Side-chain preferences of a minibinder against a DUF2442 domain

A tryptophan on a target helix marks one side of the site considered here, which runs from helical surfaces across short strands to acidic loops. The target is the DUF2442 domain-containing protein of Rhizobium tropici, and the binder is a helical protein of 63 residues. All structures and binding effects are computed predictions, with no experimental measurement behind them.

Target sequence: MDMPRIERVTPTSNMTLAITWKGGAETSANLIGWIATGGELLAPLKSPDVWKTAAVADYGATVEWAGEDLAIDAYHLFQIAEEQRDFNAEDLRKWQEDIGLSNNEAADFLGVTLRTWKNYRAGAPVSHAVKMLLRASLRDPLLMHAHYRPRQNGRPKAA

Starting binder: MEELLDRIVKGATFYEVNRVRVLIAKLASKRGISQKEVVEILLDEGADTAEEAYETLKEKLKE

Here is the predicted structure of the unmutated complex.
């Protein structure tokens, strides 16, 4: 995929940017974690007076704030926005199908009950921890190598 | 590009990597070239650390 470019950005409350990408897609990104990890050098962004100065620069390649070295590149911003997006029922079904997991295997992998997994597939809001795990499993095949357990004769006999 | 960049910024702090990535994006935009091409320029210039990459990019942006 080509590098994303920003059409416009609007700073909003709680250190959040509303973003329109070239091509028309609209997303948001909360940058609290990015600012915190940036330490002293990104700390000026915590001031509302600085935050509100967010502007698209470099033909959509960056967002800059007033101040020295207060900027984020569009690709990094895109990655944060994508990580924070909700994981809808269609995304879950595709994830399960692409990996080849049964409903029981998906629930086992995610550490949830079968009922909870089926509710997610039906459109119930997905928990924060499950969304993070799903996304991590797409980035790092080690997660499946280490944690996937094919379903077979592993259930205790009913007493 | 990420694999090539990692060779230069391996072991750098989050902030050091962030400011290098921003300058990579700026130079790529200014010159109309890919970010991978910018990283290749850094490698050709012998940039070996995030600090060296940052300084090299700053100088290239002045040109």
């Amino acid at each position: 995929m080509d590098m994303p470019r920003i059409e416009r950005v609007t700073p909003t409350s709680n250190m959040t940017l509303a973003i329109t990408w070239k091509g028309g897609a609209e997303t948001s990104a909360n940058l609290i974690g990015w600012i915190a990890t940036g330490g002293e050098l990104l700390a000026p962004l915590k001031s509302p007076d600085v935050w509100k100065t967010a502007a698209v620069a470099d033909y959509g390649a960056t967002v800059e704030w007033a101040g020295e070295d207060l900027a984020i590149d569009a690709y990094h911003l895109f990655q944060i926005a994508e990580e924070q997006r909700d994981f809808n029922a269609e995304d879950l079904r595709k994830w399960q199908e692409d990996i080849g997991l049964s409903n029981n295997e998906a629930a086992d992998f995610l550490g949830v009950t079968l009922r909870t997994w089926k509710n997610y597939r039906a459109g119930a809001p997905v928990s924060h921890a499950v969304k993070m795990l799903l996304r991590a499993s797409l980035r790092d095949p080690l997660l499946m190598h280490a944690h996937y357990r094919p379903r077979q004769n592993g259930r205790p006999k009913a007493a | 590009m990420e694999e090539l960049l990692d060779r230069i910024v391996k072991g750098a702090t989050f902030y050091e990597v962030n400011r290098v990535r921003v300058l990579i994006a700026k130079l790529a935009s200014k010159r109309g070239i890919s970010q991978k091409e910018v990283v290749e320029i850094l490698l050709d210039e012998g940039a070996d650390t995030a600090e060296e990459a940052y300084e090299t990019l700053k100088e290239k942006l002045k040109e």

The starting binder engages mainly through its second helix, from Phe14, beside the target's Trp34, to Ser29, beside the target's Asp58. Each trial mutates the parent, meaning the best design so far, and is compared with it. Mutations are always in the binder, and in each contact the binder's residue is named first and the target's second.

The first trial is Y15H/S29T. Tyr15 rests on Leu41, while Ser29 touches Asp58 and hydrogen-bonds to its backbone. The variant shows improved predicted binding and becomes the parent. His15 settles against Trp34, Thr37 and Gly38, hydrogen-bonding to Thr37 and to the backbone of the other two, and Thr29 meets Asp58 and Tyr59. The compact, polar imidazole seems well suited to this helix, although the gain belongs to both mutations together.

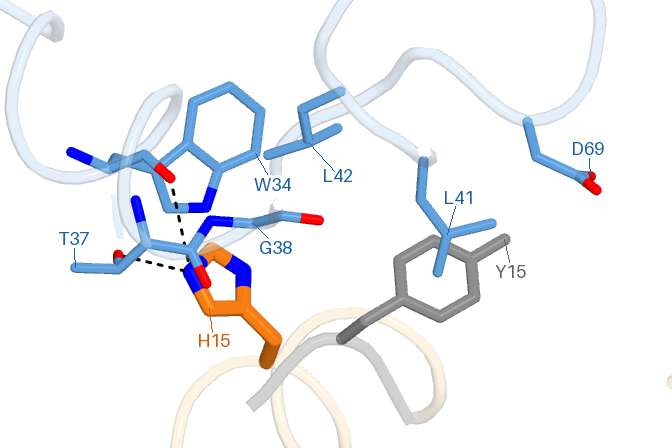
Y15H near the target's Trp34, Thr37, Gly38 and Leu41, with the old side chain gray, the new one orange and target residues blue. Only one of the repeated predictions is pictured each time, with dashes for its possible hydrogen bonds; the discussion ignores those that don't recur across predictions.

H15R/R21E replaces that histidine along with Arg21, which lies against Asp73 and Tyr75. With these mutations, the binder is predicted to bind far worse. The pose shifts, and Arg15 exchanges the histidine's hydrogen bonds for contact with Leu41 and a salt bridge to Asp69. Glu21 sits near the like charge of Asp73, so repulsion may compound the loss.

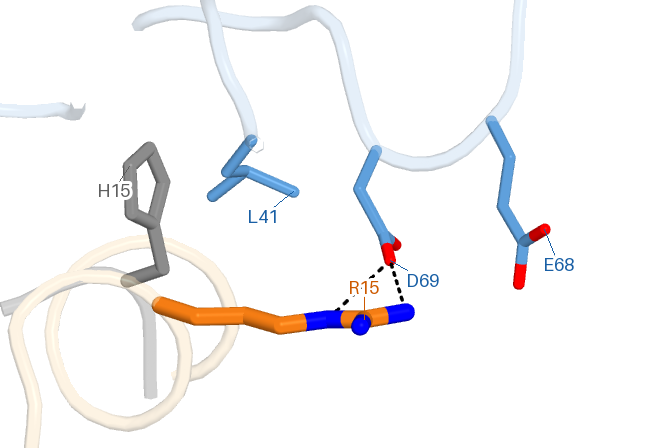
H15R with the target's Leu41, Glu68 and Asp69.

M1L/E2K alters the amino terminus, where Met1 touches Met3 and Glu2 only grazes Met3 and Tyr75. What it produces in the model is essentially unaltered binding, and the parent stays. Leu1 keeps the Met3 contact and Lys2 reaches Tyr75, but these peripheral contacts appear to matter little.

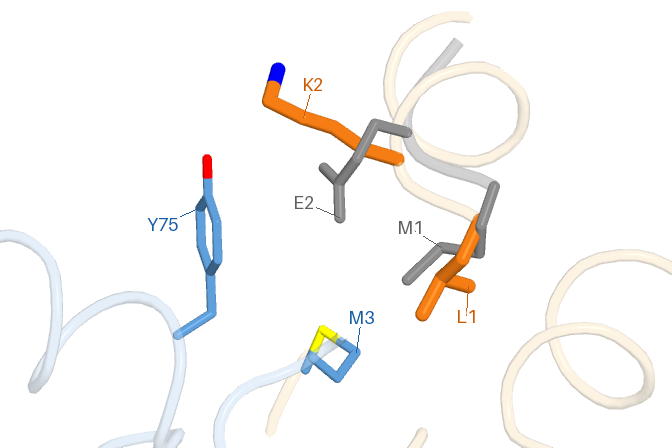
M1L/E2K with the target's Met3 and Tyr75.

H15L/T29R removes the hydrogen bonds of His15 around Trp34 and the packing of Thr29 on Asp58 and Tyr59. With both mutations present, the predicted hold on the target loosens greatly, and no reliable complex emerges. Leucine cannot make the imidazole's hydrogen bonds, a plausible cause, though the long Arg29 could also contribute.

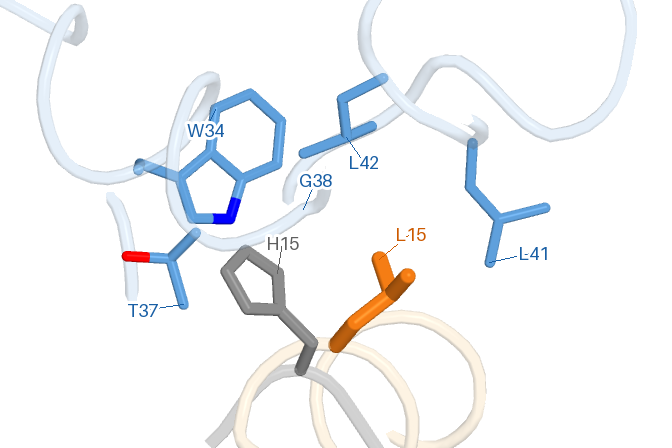
H15L with the target's Trp34, Thr37, Gly38, Leu41 and Leu42.

In E2G/A25P, both original residues are marginal, Glu2 brushing Met3 and Tyr75, and Ala25 brushing Asp58, Ala61 and Thr62. The variant shows reduced predicted binding. Gly2 has no lasting partner, and Pro25 meets Asp58 and Ala61 while Thr29 loses Asp58 and Tyr59. Proline lacks the amide hydrogen a helix needs and may distort this stretch, though glycine also weakens helices.

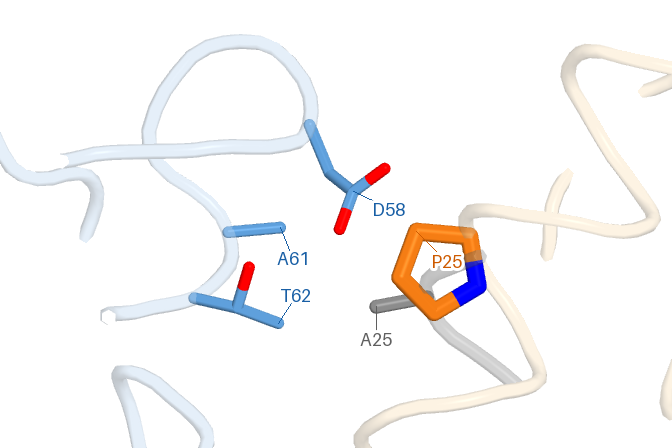
A25P with the target's Asp58, Ala61 and Thr62.

E45L changes a glutamate in the binder's third helix that has no stable contact with the target. The binder is expected to bind about equally well, and the mutation is not kept. Leu45 likewise finds no partner, as befits a position outside the interface.

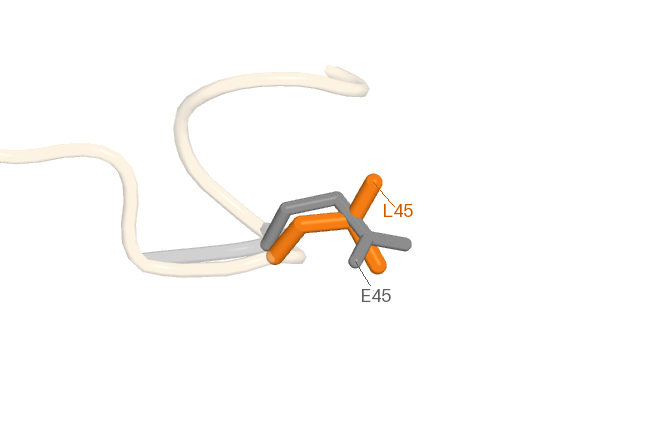
E45L, with no target residue close enough to be drawn.

E2K/R21I pairs the peripheral Glu2 with Arg21, the neighbor of Asp73 and Tyr75. The computed result is weaker binding. Lys2 makes no persistent contact, Ile21 retains only Asp73, and in the shifted pose His15 loses its bond to the Trp34 backbone. Since E2K was tolerated alongside M1L, suspicion falls on losing arginine's reach and positive charge.

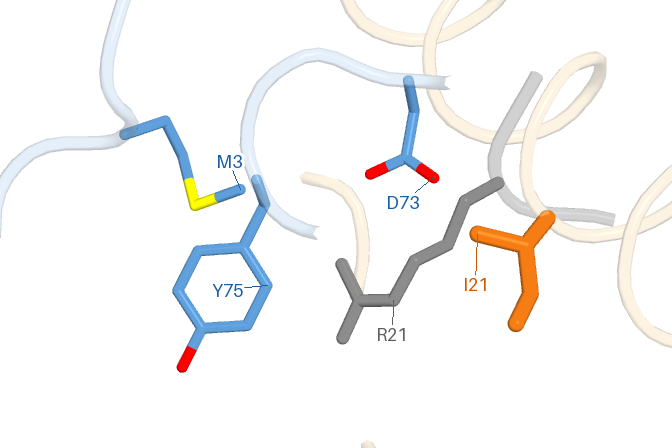
R21I with the target's Met3, Asp73 and Tyr75.

N18Y replaces Asn18, which in this parent touches and hydrogen-bonds to His76. Once it is present, the modelled hold loosens. Tyr18 contacts Trp34 and His76, but Phe14 leaves His76 and His15 loses its bond to the Trp34 backbone. The large ring probably dislodges its neighbors from their own contacts.

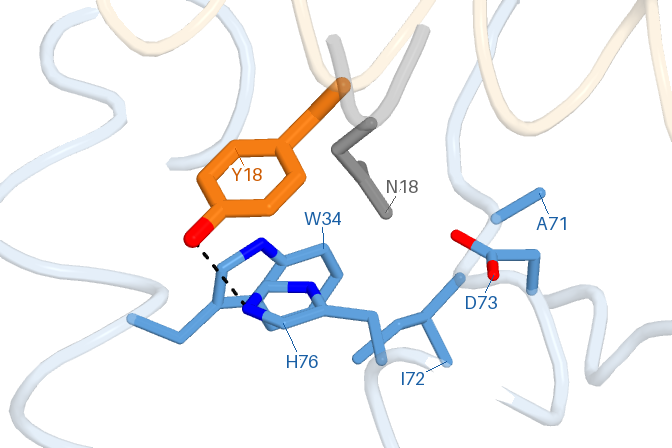
N18Y with the target's Trp34, Ala71, Ile72, Asp73 and His76.

F14W enlarges Phe14, whose ring lies on His76. The variant shows improved predicted binding and becomes the parent. Trp14 keeps His76 and extends to Gln79, suggesting that the broader indole covers more of this target helix. Farther along, Asn18 gains a hydrogen bond to the Asp73 backbone, Val22 a contact with Thr62, and Thr29 a hydrogen bond to Asp58.

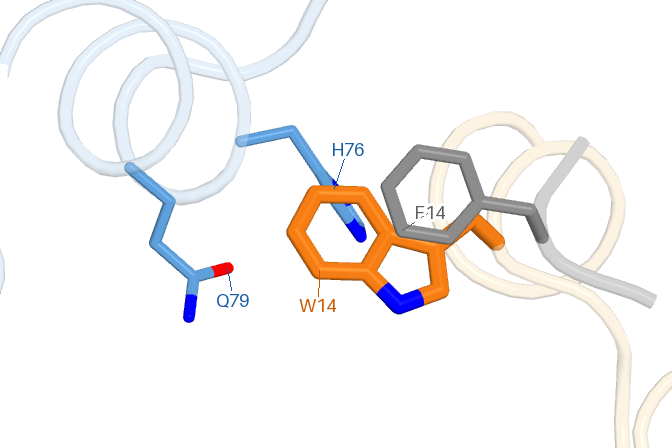
F14W with the target's His76 and Gln79.

K26P/Q35Y replaces Lys26, which forms salt bridges with Asp58 and Glu64, and Gln35, which skims Met3, Arg5 and Ala61. If both are changed, the binder is predicted to bind far worse, with no dependable placement on the target. Proline removes the positive charge and may kink the binding helix, although the effect of Tyr35 cannot be separated.

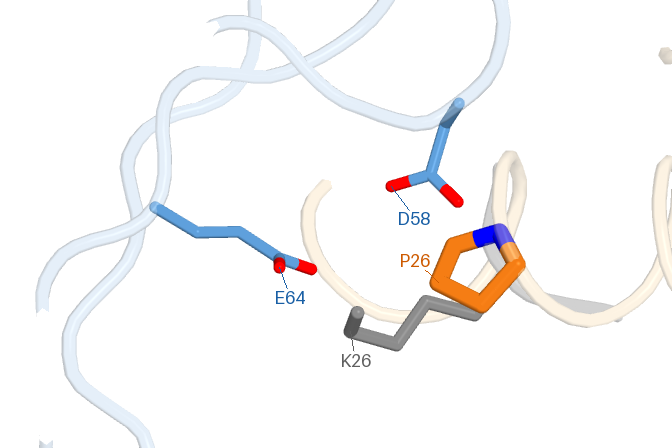
K26P, superposed on the parent's pose, with the target's Asp58 and Glu64.

N18K acts on Asn18, now hydrogen-bonded to the backbone of Ala71 and Asp73 and nestled against Ile72 and His76. It produces much weaker computed binding. In an altered pose, Lys18 lies on Trp34, Thr37 and Gly38, hydrogen-bonding to Thr37, and His15 loses its bond to the Trp34 backbone. Lysine appears too long for the position and intrudes on the histidine's patch.

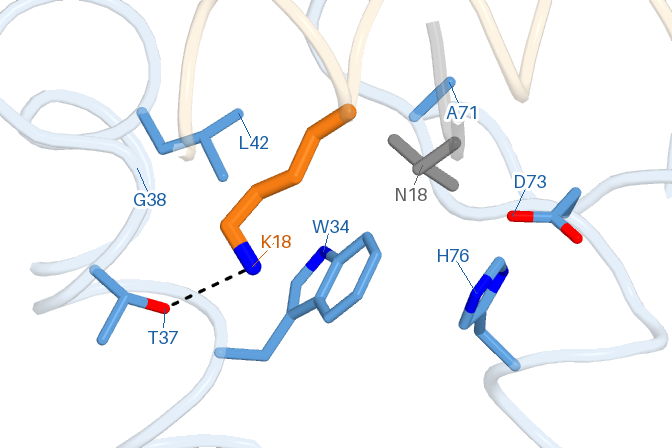
N18K with the target's Trp34, Thr37, Gly38, Ala71, Asp73 and His76.

V22T puts a hydroxyl on Val22, which contacts Thr62, Ala71, Ile72 and Asp73. The predicted hold stays about the same, and the parent is retained. Thr22 meets the same residues, so the small branched shape seems to count for more than a purely nonpolar surface.

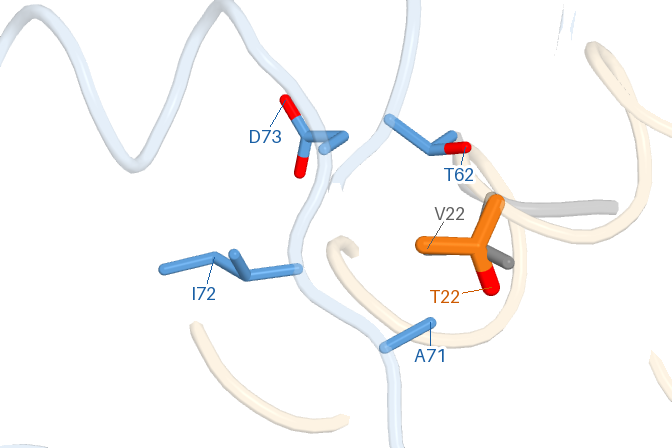
V22T with the target's Thr62, Ala71, Ile72 and Asp73.

R21D/A25L changes Arg21, on Asp73 and Tyr75, and Ala25, which now rests on Asp58. The variant shows greatly reduced predicted binding and yields no trustworthy pose. Asp21 would bring negative charge toward the target's Asp73, and Leu25 may be too bulky for the space, but either could be responsible.

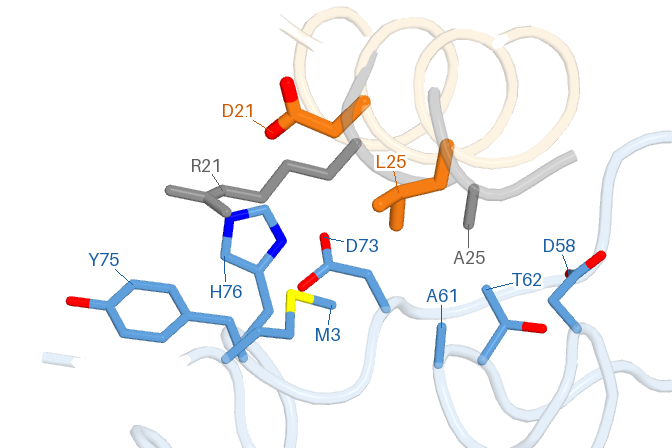
R21D/A25L with the target's Asp58, Ala61, Thr62, Asp73 and Tyr75.

N18D/K26Q alters Asn18, bonded to the backbone of Ala71 and Asp73, and Lys26, paired with Asp58 and Glu64. The binder is expected to bind far worse, and its position on the target is uncertain. Aspartate cannot donate hydrogen bonds as asparagine does, and glutamine cannot form salt bridges. Both also make the binder more negative, which presumably suits this acidic surface poorly.

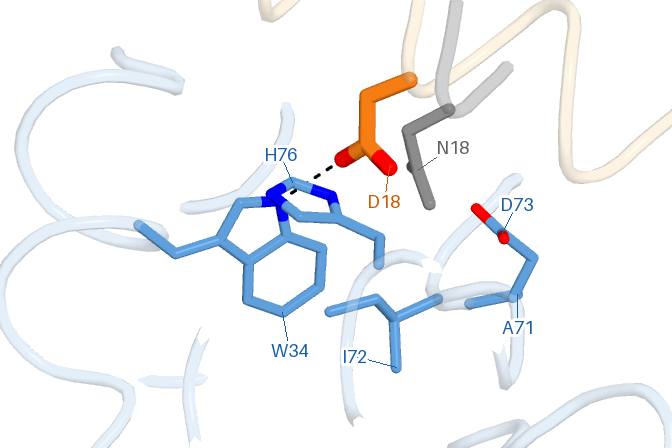
N18D with the target's Trp34, Ala71, Ile72, Asp73 and His76.

N18Y/A25Y places tyrosines where Asn18 meets Ile72 and His76 and where Ala25 meets Asp58. The modelled outcome is much weaker binding. Tyr18 touches Trp34 and bonds to the Ala71 backbone, while Tyr25 spreads over Met3, Ala61 and Asp73 through Tyr75. Yet the pose moves, separating Trp14 from His76 and breaking the bond from His15 to the Trp34 backbone. The added contacts apparently cannot repay that displacement.

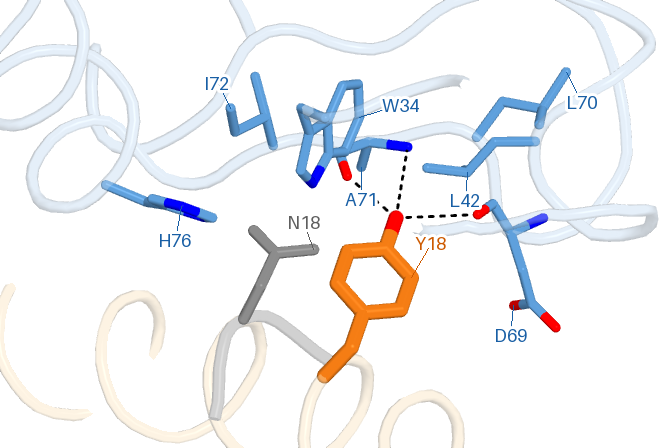
N18Y with the target's Trp34, Ala71, Ile72 and His76.

N18V/K26R changes Asn18, with its backbone bonds to Ala71 and Asp73, and Lys26, with its bridges to Asp58 and Glu64. With this pair present, the predicted hold tightens, and the variant becomes the parent. Val18 lies against Ile72 and His76 without the hydrogen bonds, and Arg26 bridges only to Glu64. The contacts alone do not explain the gain. A compact nonpolar fit at position 18 may help, but neither mutation is tested alone.

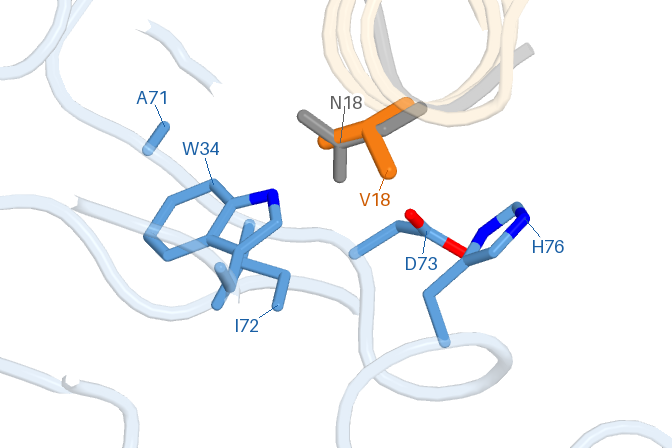
N18V with the target's Trp34, Ala71, Ile72, Asp73 and His76.

R21K/A25G shortens Arg21, against Asp73 and Tyr75, and Ala25, against Asp58. The variant shows sharply reduced predicted binding, with no convincing complex. Lysine preserves the charge, so charge alone at position 21 does not secure the interface. The flat guanidinium group may be needed, or glycine may destabilize the helix.

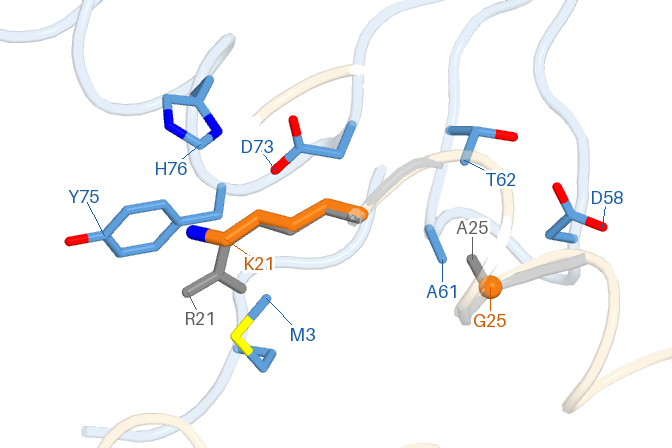
R21K/A25G, superposed on the parent's pose, with the target's Asp58, Asp73 and Tyr75.

W14L/T29F replaces Trp14, which covers His76, Gln79 and Ile80, and Thr29, which touches Tyr59 and hydrogen-bonds to Asp58. With these mutations, the binder is predicted to bind far worse. Leu14 contacts Trp34 and His76 but misses Gln79 and Ile80, and Phe29 keeps the packing without the hydrogen bond. His15 also loses its bonds to Trp34 and Thr37, suggesting that its placement depends on the rest of the helix.

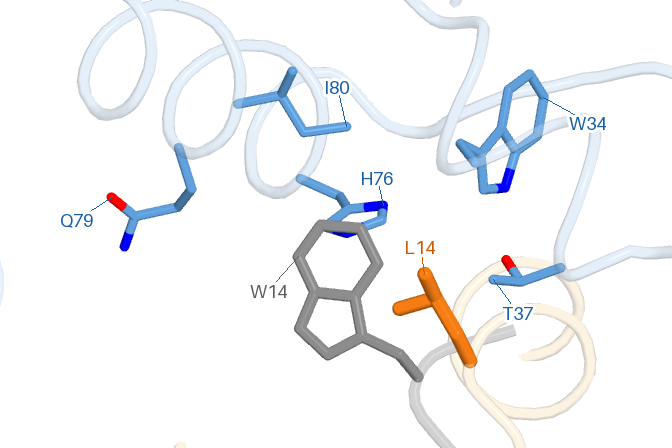
W14L with the target's Trp34, Thr37, His76, Gln79 and Ile80.

The best design overall carries F14W/Y15H/N18V/K26R/S29T. It is predicted to bind far better than the starting binder, with a confidently modelled interface.

Final binder: MEELLDRIVKGATWHEVVRVRVLIARLATKRGISQKEVVEILLDEGADTAEEAYETLKEKLKE

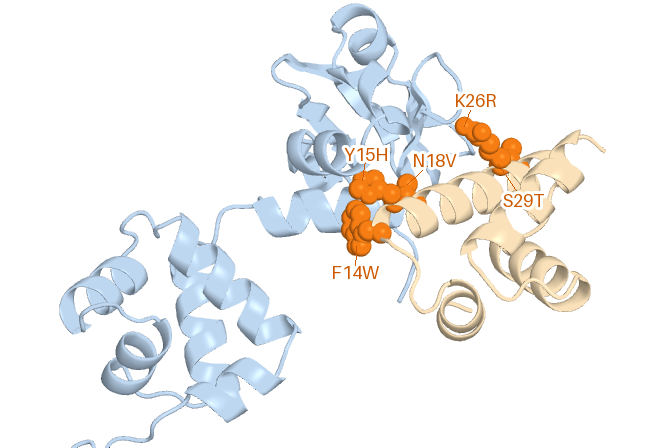
The final complex, with the target pale blue, the binder pale orange and side chains that differ from the start as orange spheres.

The predictions favor an interface carried by one face of the binder's second helix. At one end, they favor a broad aromatic residue at position 14, over the target's His76, Gln79 and Ile80, and histidine at 15, hydrogen-bonded along the target's Trp34, Thr37 and Gly38. In the middle they favor compact, uncharged side chains: valine at 18, valine or threonine at 22, and alanine at 25. Arginine at 21 suits the target's Asp73 and Tyr75, a positive residue at 26 complements its Glu64, and threonine at 29 meets its Asp58 and Tyr59. Only the preference for tryptophan over phenylalanine is an isolated gain, and the other gains rest on paired mutations.

The predictions disfavor long or bulky residues at 18 and 25, added negative charge facing the target's carboxylates, and proline or glycine within the binding helix. The substitutions tried at the amino terminus and position 45 offer no predicted benefit, and new contacts are a poor exchange when they displace the binder's residues 14 and 15.